Editing an antibody Fv against a glutaredoxin

The target was a glutaredoxin from Gammaproteobacteria, a member of a family of small thiol redox proteins.

Target sequence: MKILEKIKNQISSNNIIIYMKGSPNNPKCGFSSKAVKIISYYTNKFVYIDVLENENIRSFLPQYSHWPTFPQIWINGKFIGGCDIIVKMFNNGELKKMINNKK

Starting Fv, heavy chain (HC) and light chain (LC): VH: QVQLQQSGAELVRPGTSVKVSCKASGYTFPSDLIQWIKQRPGQGLEWIGVIILDSGISDYNANFKGKATLTADKSSSIVYMQLSSLTSDDSAVYFCARYDRNIVFAFAYWGQGTTLTVSS VL: DVVMTQTPLSLPVSLGDQASISCSSSQSLLNDDGNTFLHWYLQKPGQSPKLLIYKVSNRYSGVPDRFSGSGSGTYFTLKISRVEAEDLGVYFCSQLQKNRSTFGGGTKLEIK

Co-folded model of the target and the binder:
């Protein structure tokens, strides 16, 4: 209960939030590294959560999102996807539109 | 009472397109995932792709890129799969499926299947 | 992609027999969080697949206790302690890694 409300508040309170393994300056997996680099190309105004240091979030976010892996990228309260989806959206220009549309 | 109701059987000619629907009911999630699976006679199950109902963002098995296109009508909770440039290899039963709320990452709910027959 | 291999392809039985179906994967299914997303489905003729066992050994709601799953790493087994007529059909294993599901080729459980 309390952890799901915390997750809801994190997602609703931040235009861009990345749940990742490690941090932007010290990522702990290649997928997290690639995803955060792509987001950083467009903006430095995002929040991250290191799920390796937040075990409750690591355990409950996949239940909330129905997405089993990390990273998880949430933009304007919407689950966008993981690394592969972010790469696809970067390459086709849709990520730029999504980030700029709701500043 | 989670249910997935699919559109009816289709008989179509080669080279045309077809659109199959899957209506999700029972409850909603912030990121409800609807997935599609193909089953040809004498072959097993093959994952086609996934669509995130809330955002409309989709991802595909490489074997179905350019063949399948997933779209969603969030307000009605209907997902569509369009199959293009149909050939006899596309003749199959197509299922939509989703995870259970509490048993994630396993396909607990399946639509009844839509039989597609592509005949010359 | 992770390749799933099922054996046997066909398993003829008499009612009341014990049945055993094997599924192997081209790589370990043990995730870094300790989970193994290996699942079993039964598809009866003319029906959709139905979830039997999730995460190796957990029976889904309504599944009789004559069904059991086991295994780890790259080898997994589904056992039926006493086959009943309602158990006949095609059994599929599946895995999930990197948001990609792949399925075994199926095992048809049928009467001798």
């Amino acid at each position: 209960m309390k952890i799901l409300e915390k997750i809801k508040n994190q997602i609703s309170s931040n235009n861009i939030i990345i749940y990742m393994k490690g941090s932007p300056n010290n990522p702990k997996c290649g997928f997290s590294s690639k995803a955060v680099k792509i987001i950083s190309y467009y903006t430095n105004k995002f929040v991250y959560i290191d799920v390796l240091e937040n075990e409750n979030i690591r355990s409950f976010l996949p239940q909330y999102s129905h997405w089993p892996t990390f990273p998880q990228i949430w933009i304007n309260g919407k689950f966008i996807g993981g690394c592969d989806i972010i790469v696809k959206m970067f390459n086709n220009g849709e990520l730029k539109k999504m980030i700029n549309n709701k500043k | 009472q989670v249910q997935l109701q699919q559109s009816g059987a289709e008989l179509v000619r080669p080279g045309t397109s077809v659109k199959v629907s899957c209506k999700a009911s029972g409850y909603t999630f912030p990121s409800d995932l609807i997935q599609w699976i193909k089953q040809r006679p004498g072959q097993g199950l093959e994952w086609i792709g996934v669509i995130i109902l809330d955002s409309g963002i989709s991802d595909y098995n490489a074997n179905f890129k350019g063949k399948a296109t997933l779209t969603a009508d969030k307000s009605s909770s209907i997902v569509y799969m369009q199959l293009s440039s149909l050939t006899s290899d596309d003749s199959a039963v197509y299922f939509c499926a989703r995870y259970d709320r509490n048993i994630v990452f396993a396909f607990a709910y399946w639509g009844q299947g839509t039989t597609l027959t592509v005949s010359s | 992609d992770v390749v799933m291999t099922q054996t046997p392809l066909s398993l003829p039985v008499s009612l009341g027999d014990q049945a055993s179906i094997s599924c192997s994967s081209s790589q370990s299914l043990l995730n870094d969080d300790g989970n193994t997303f290996l699942h079993w489905y039964l598809q009866k003729p003319g029906q959709s697949p139905k979830l039997l066992i999730y995460k190796v050994s957990n029976r889904y709601s309504g599944v009789p206790d004559r069904f059991s799953g086991s295994g780890s790493g790259t080898y997994f087994t589904l056992k039926i302690s006493r086959v009943e007529a309602e158990d006949l059909g095609v059994y599929f294993c599946s895995q999930l890694q990197k948001n990609r599901s792949t399925f075994g080729g199926g095992t048809k459980l049928e009467i001798k």

The site comprised a helix and loop running from P62 to T69, strand residues W74 and K78 to I80, a helical face bearing I85, K88 and M89, and nearby K21 and R58. Binder residues are marked HC or LC and numbered sequentially along each chain, while unmarked residues are the target's. All structures and binding outcomes here were computed, not measured. Each mutant was built on and compared with the reference, the best design up to that point.

1. P to F at HC position 30 weakened predicted binding. This CDR-H1 proline had rested against Y64, and the mutant could not be placed reliably on the target. Phenylalanine is bulkier and frees the backbone that proline restrains, so either change may have mattered.

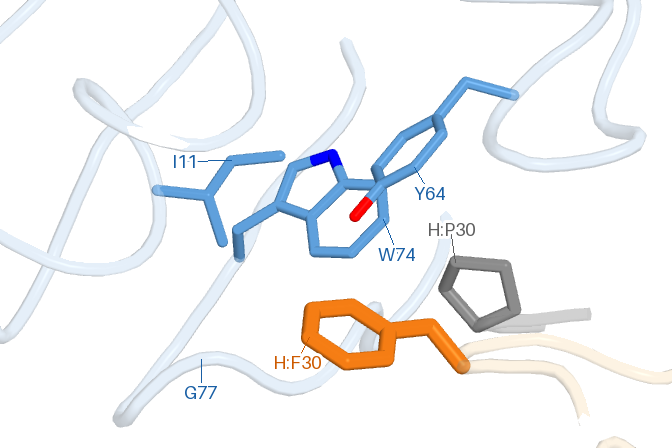
P to F at HC position 30 beside target Y64 and W74, with the old side chain gray, the new one orange and target residues blue. Throughout, dashed lines are the polar contacts of just the one model drawn; some don't hold up in repeat predictions, and the text doesn't count them.

2. With L to S at LC position 96 in place, the modelled binder plausibly bound worse. The CDR-L3 leucine had packed against P68. No dependable pose emerged, but a small polar serine would probably cover that nonpolar ring poorly.

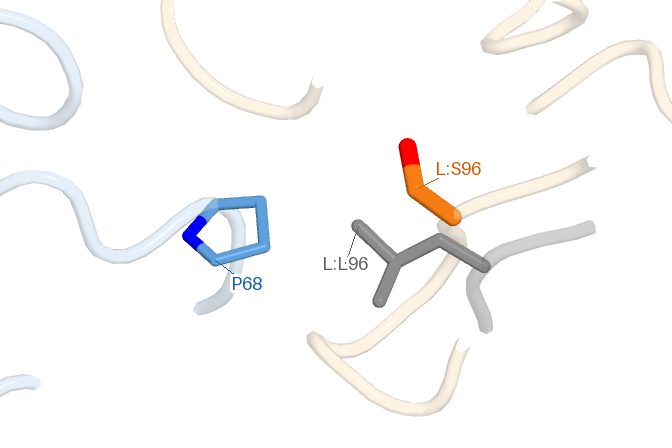
L to S at LC position 96, with target P68.

3. Upon changing I to R at HC position 52, the complex was predicted to form less readily. The CDR-H2 isoleucine had lain against F79. The new arrangement was uncertain, though a long, charged side chain seemed a poor substitute in a hydrophobic contact.

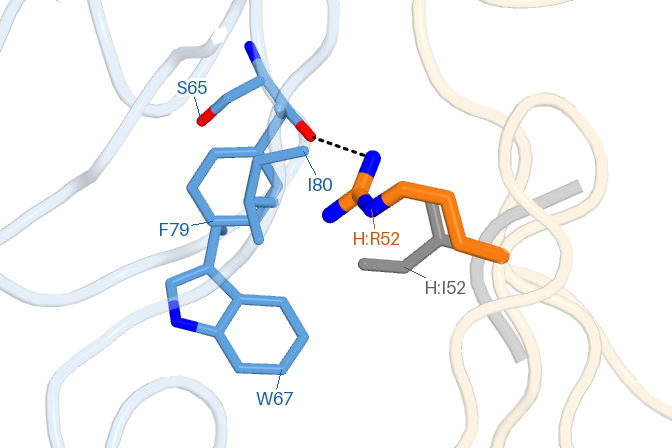
I to R at HC position 52, with target W67, F79 and I80.

4. Y to H at HC position 99 plus R to Y at HC position 101 destabilized the modelled complex. In CDR-H3, the tyrosine had packed on H66, which the arginine only grazed. With two edits and no trustworthy pose, neither could be singled out.

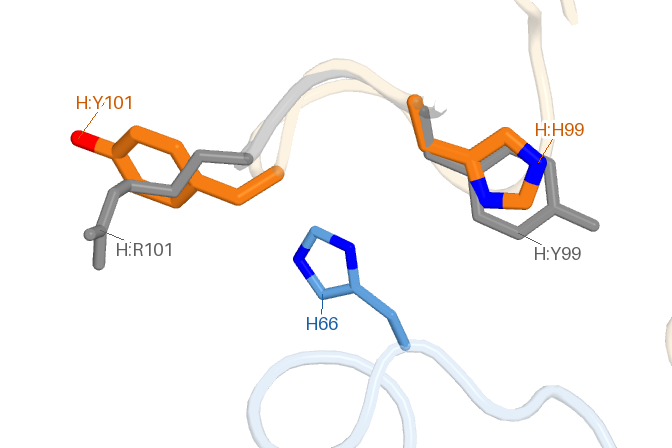
Y to H at HC position 99 and R to Y at HC position 101, laid onto the earlier pose beside target H66.

5. P to L at HC position 30 lowered predicted affinity and left the binding geometry unresolved. Aromatic and aliphatic replacements had now both fared worse, suggesting that proline's compact shape or rigidity mattered more beside Y64 than added hydrophobic surface.

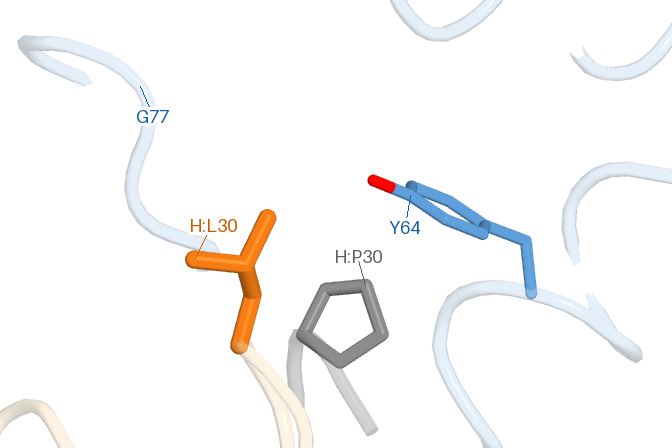
P to L at HC position 30, with target Y64 and G77.

6. Should Y to K at HC position 99 and D to S at HC position 100 be made, recognition was expected to deteriorate. The pair removed the ring against H66 and an aspartate that scarcely reached it. Lost packing or a more positive loop could have been responsible, but there was no firm pose to check.

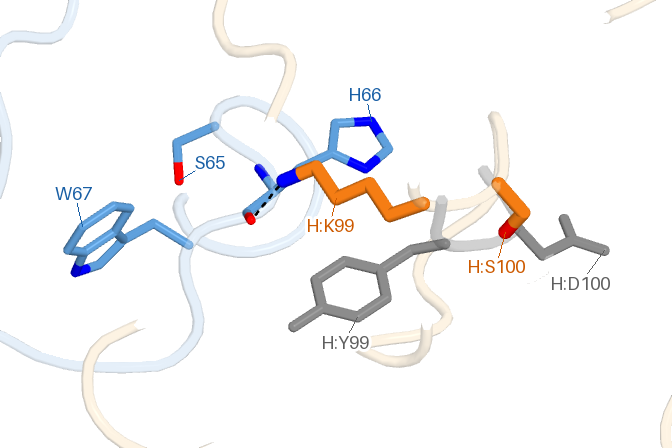
Y to K at HC position 99 and D to S at HC position 100, with target S65, H66 and W67.

7. F to A at both HC positions 29 and 105 left predicted binding about unchanged, and the reference stayed. HC A29 still touched H66. In CDR-H3, HC A105 kept P68 but lost P62 and W67, while HC V104 shifted from Q63 to P68. Apparently the two rings were dispensable together, although opposing effects could have cancelled.

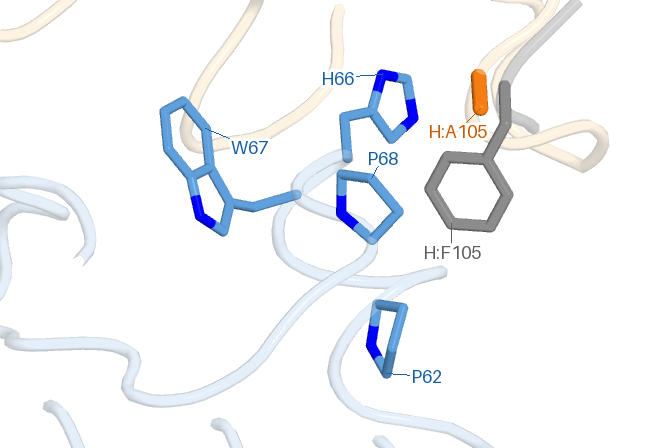
F to A at HC position 105, with target P62, H66, W67 and P68.

8. With I to R at HC position 57, the binder was computed to bind about as well, so the edit was not kept. The CDR-H2 isoleucine had covered I80, I85 and M89, whereas arginine retained only M89 and formed a salt bridge with E94. Elsewhere, HC D59 came near the like-charged D84, and LC N99 lost its hydrogen bond to T69. The salt bridge may have offset these costs.

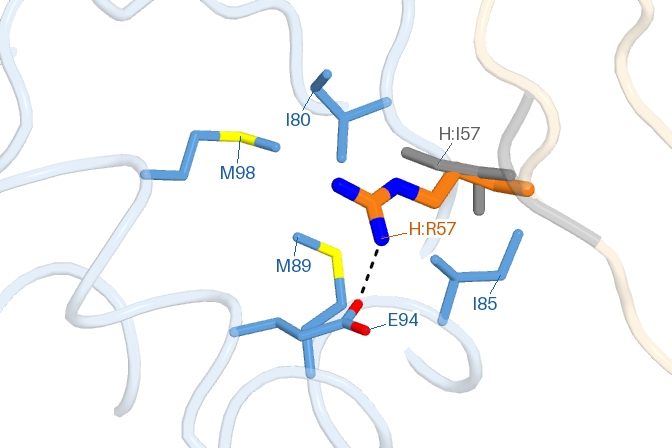
I to R at HC position 57, with target I80, I85, M89 and E94.

9. Upon changing Y to S at HC position 99 and R to Y at HC position 101, the complex was expected to form less readily. Its structure was uncertain. All three mutants lacking HC Y99 had fared worse, consistent with a useful ring against H66, but each carried a second edit.

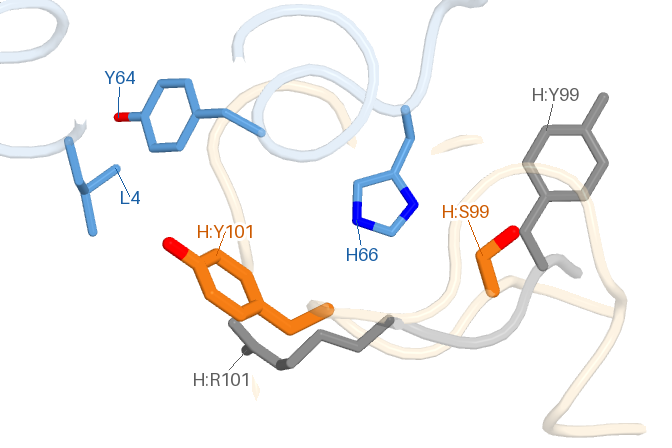
Y to S at HC position 99 and R to Y at HC position 101, with target Y64 and H66.

10. N to L at LC position 99 made the predicted complex less stable. This CDR-L3 asparagine had packed on W67 and P68 and hydrogen-bonded to T69. Leucine is similar in size but cannot make that bond, a possible explanation that the unreliable pose could not confirm.

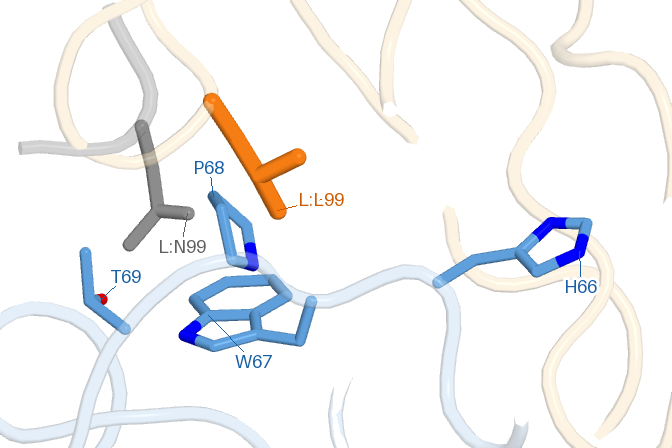
N to L at LC position 99, with target W67, P68 and T69.

11. F to Y at HC position 29 plus R to Y at HC position 101 weakened modelled binding. Both original residues had bordered H66, and the new contacts could not be established. Every mutant with HC Y101 had done worse, though that edit was never tested alone.

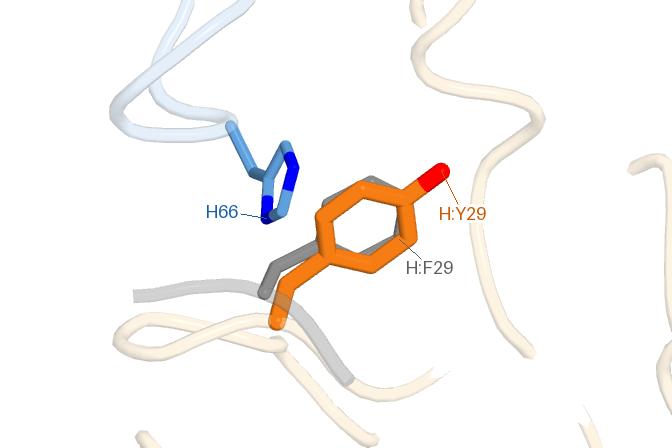
F to Y at HC position 29, with target H66.

12. Should S to K at HC position 55 be made, recognition was predicted to suffer. The CDR-H2 serine had only brushed F79. No convincing pose resulted, but lysine might have crowded the strand or been repelled by K78.

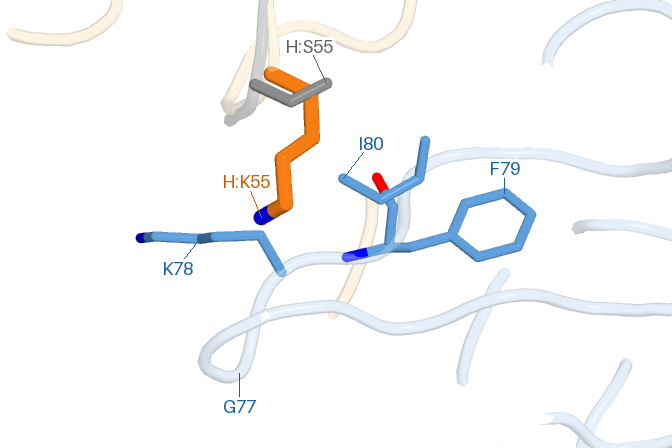
S to K at HC position 55, laid onto the earlier pose beside target K78 and F79.

13. S to G at HC position 55 with I to E at HC position 57 weakened predicted binding. Glycine could have loosened the loop near F79, while glutamate put a charge where isoleucine had met I80, I85 and M89. The model was too uncertain to distinguish these possibilities.

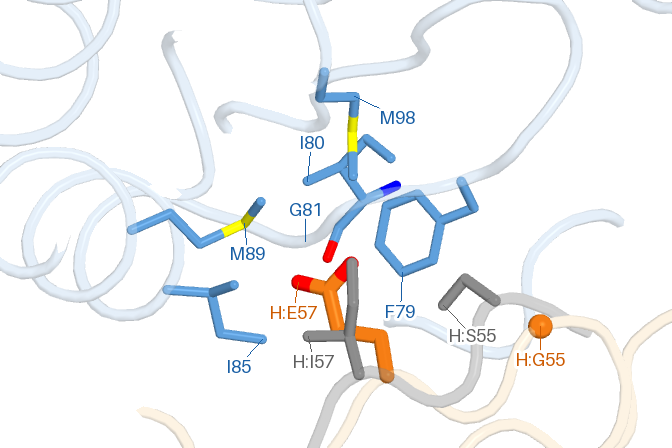
S to G at HC position 55 and I to E at HC position 57, laid onto the earlier pose beside target F79, I80, I85 and M89.

14. With V to F at HC position 104, the modelled binder plausibly bound less well. The CDR-H3 valine had sat against Q63. The larger ring may not have fitted there, although no clear pose was available to show it.

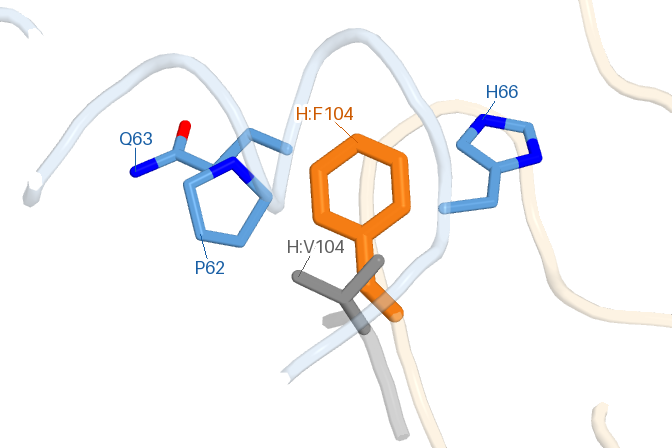
V to F at HC position 104, with target P62, Q63 and H66.

15. Upon changing D to S at HC position 54 and I to V at HC position 57, the complex was predicted to form more readily, and this mutant became the reference. The aspartate had packed on K78, whereas serine only skimmed K78 and F79. Valine kept I85 and M89 but gave up I80. These lighter contacts did not explain the gain, and neither edit was isolated. Smaller side chains perhaps let CDR-H2 settle better against the strand.

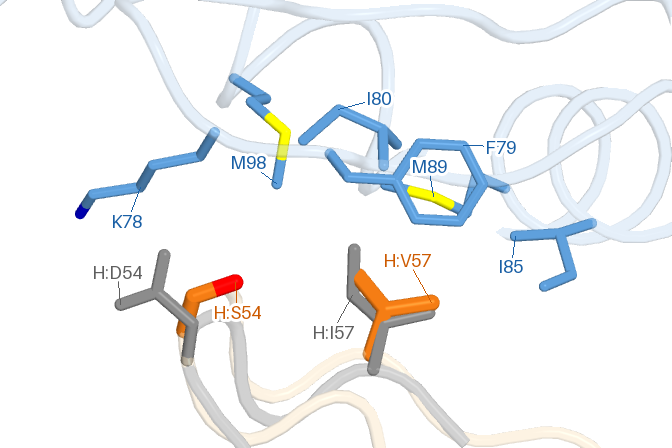
D to S at HC position 54 and I to V at HC position 57, with target K78, F79, I80, I85 and M89.

16. S to Y at HC position 55 plus D to G at HC position 100 greatly destabilized the modelled complex, leaving no credible pose. In the new reference, HC S55 had hydrogen-bonded to the F79 backbone, which a bulky tyrosine probably could not reproduce. Replacing the aspartate at the fringe of H66 with glycine may also have loosened CDR-H3.

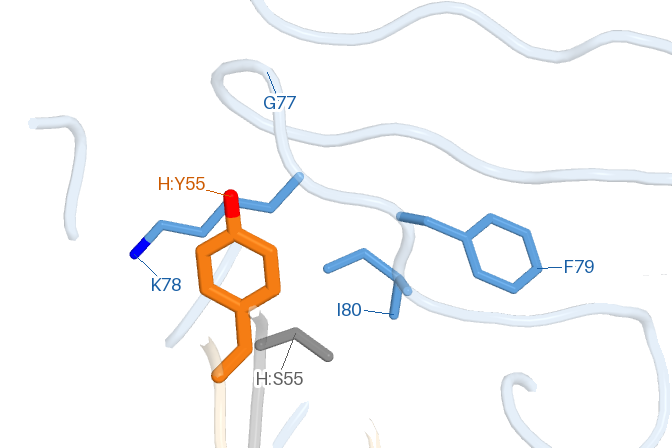
S to Y at HC position 55, laid onto the earlier pose beside target K78, F79 and I80.

17. F to N at HC position 29 greatly improved predicted binding, and the edit was kept. Like phenylalanine, asparagine packed on H66, but it also hydrogen-bonded to the Y64 backbone. HC R101 gained a backbone hydrogen bond to H66 as well. As the alanine mutant had hinted, the ring seemed unnecessary, and a small amide could apparently satisfy a polar group that phenylalanine could not.

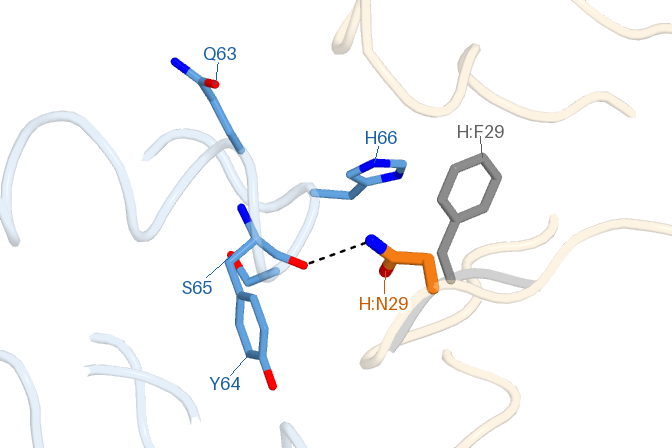
F to N at HC position 29, with target Y64, S65 and H66.

Mutant 17 was the best design overall, carrying HC N29, HC S54 and HC V57. It was predicted to bind far better than the start, with moderate confidence in the modelled interface.

Final sequence: VH: QVQLQQSGAELVRPGTSVKVSCKASGYTNPSDLIQWIKQRPGQGLEWIGVIILSSGVSDYNANFKGKATLTADKSSSIVYMQLSSLTSDDSAVYFCARYDRNIVFAFAYWGQGTTLTVSS VL: DVVMTQTPLSLPVSLGDQASISCSSSQSLLNDDGNTFLHWYLQKPGQSPKLLIYKVSNRYSGVPDRFSGSGSGTYFTLKISRVEAEDLGVYFCSQLQKNRSTFGGGTKLEIK

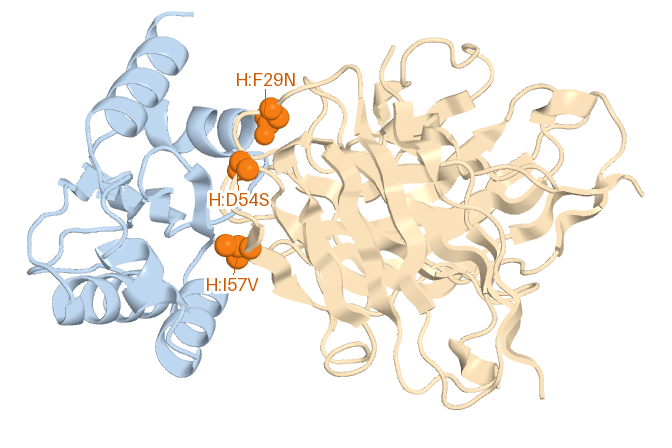
The final complex, with the target pale blue, the binder pale orange and side chains that differ from the start as orange spheres.

Overall, the predictions favored small polar side chains facing the target's backbone: HC N29 at Y64, HC S31 at S65 and HC S55 at F79. Around them, they favored compact nonpolar packing, with HC P30 on Y64, HC I52 on F79, HC V104 by Q63 and LC L96 on P68. HC V57 on I85 and M89 was favored in combination with HC S54. LC N99 beside W67 and P68 was preferred to leucine, and, less certainly, HC Y99 and HC R101 were worth retaining at H66. The salt bridges from LC D32 to K21 and R58 persisted but were never tested.

The predictions argued against extra bulk at HC positions 30, 55 and 104, arginine at HC position 52, and serine at LC position 96. The clearest gain came from trading a large hydrophobic ring for a small hydrogen-bonding side chain beside Y64 and H66.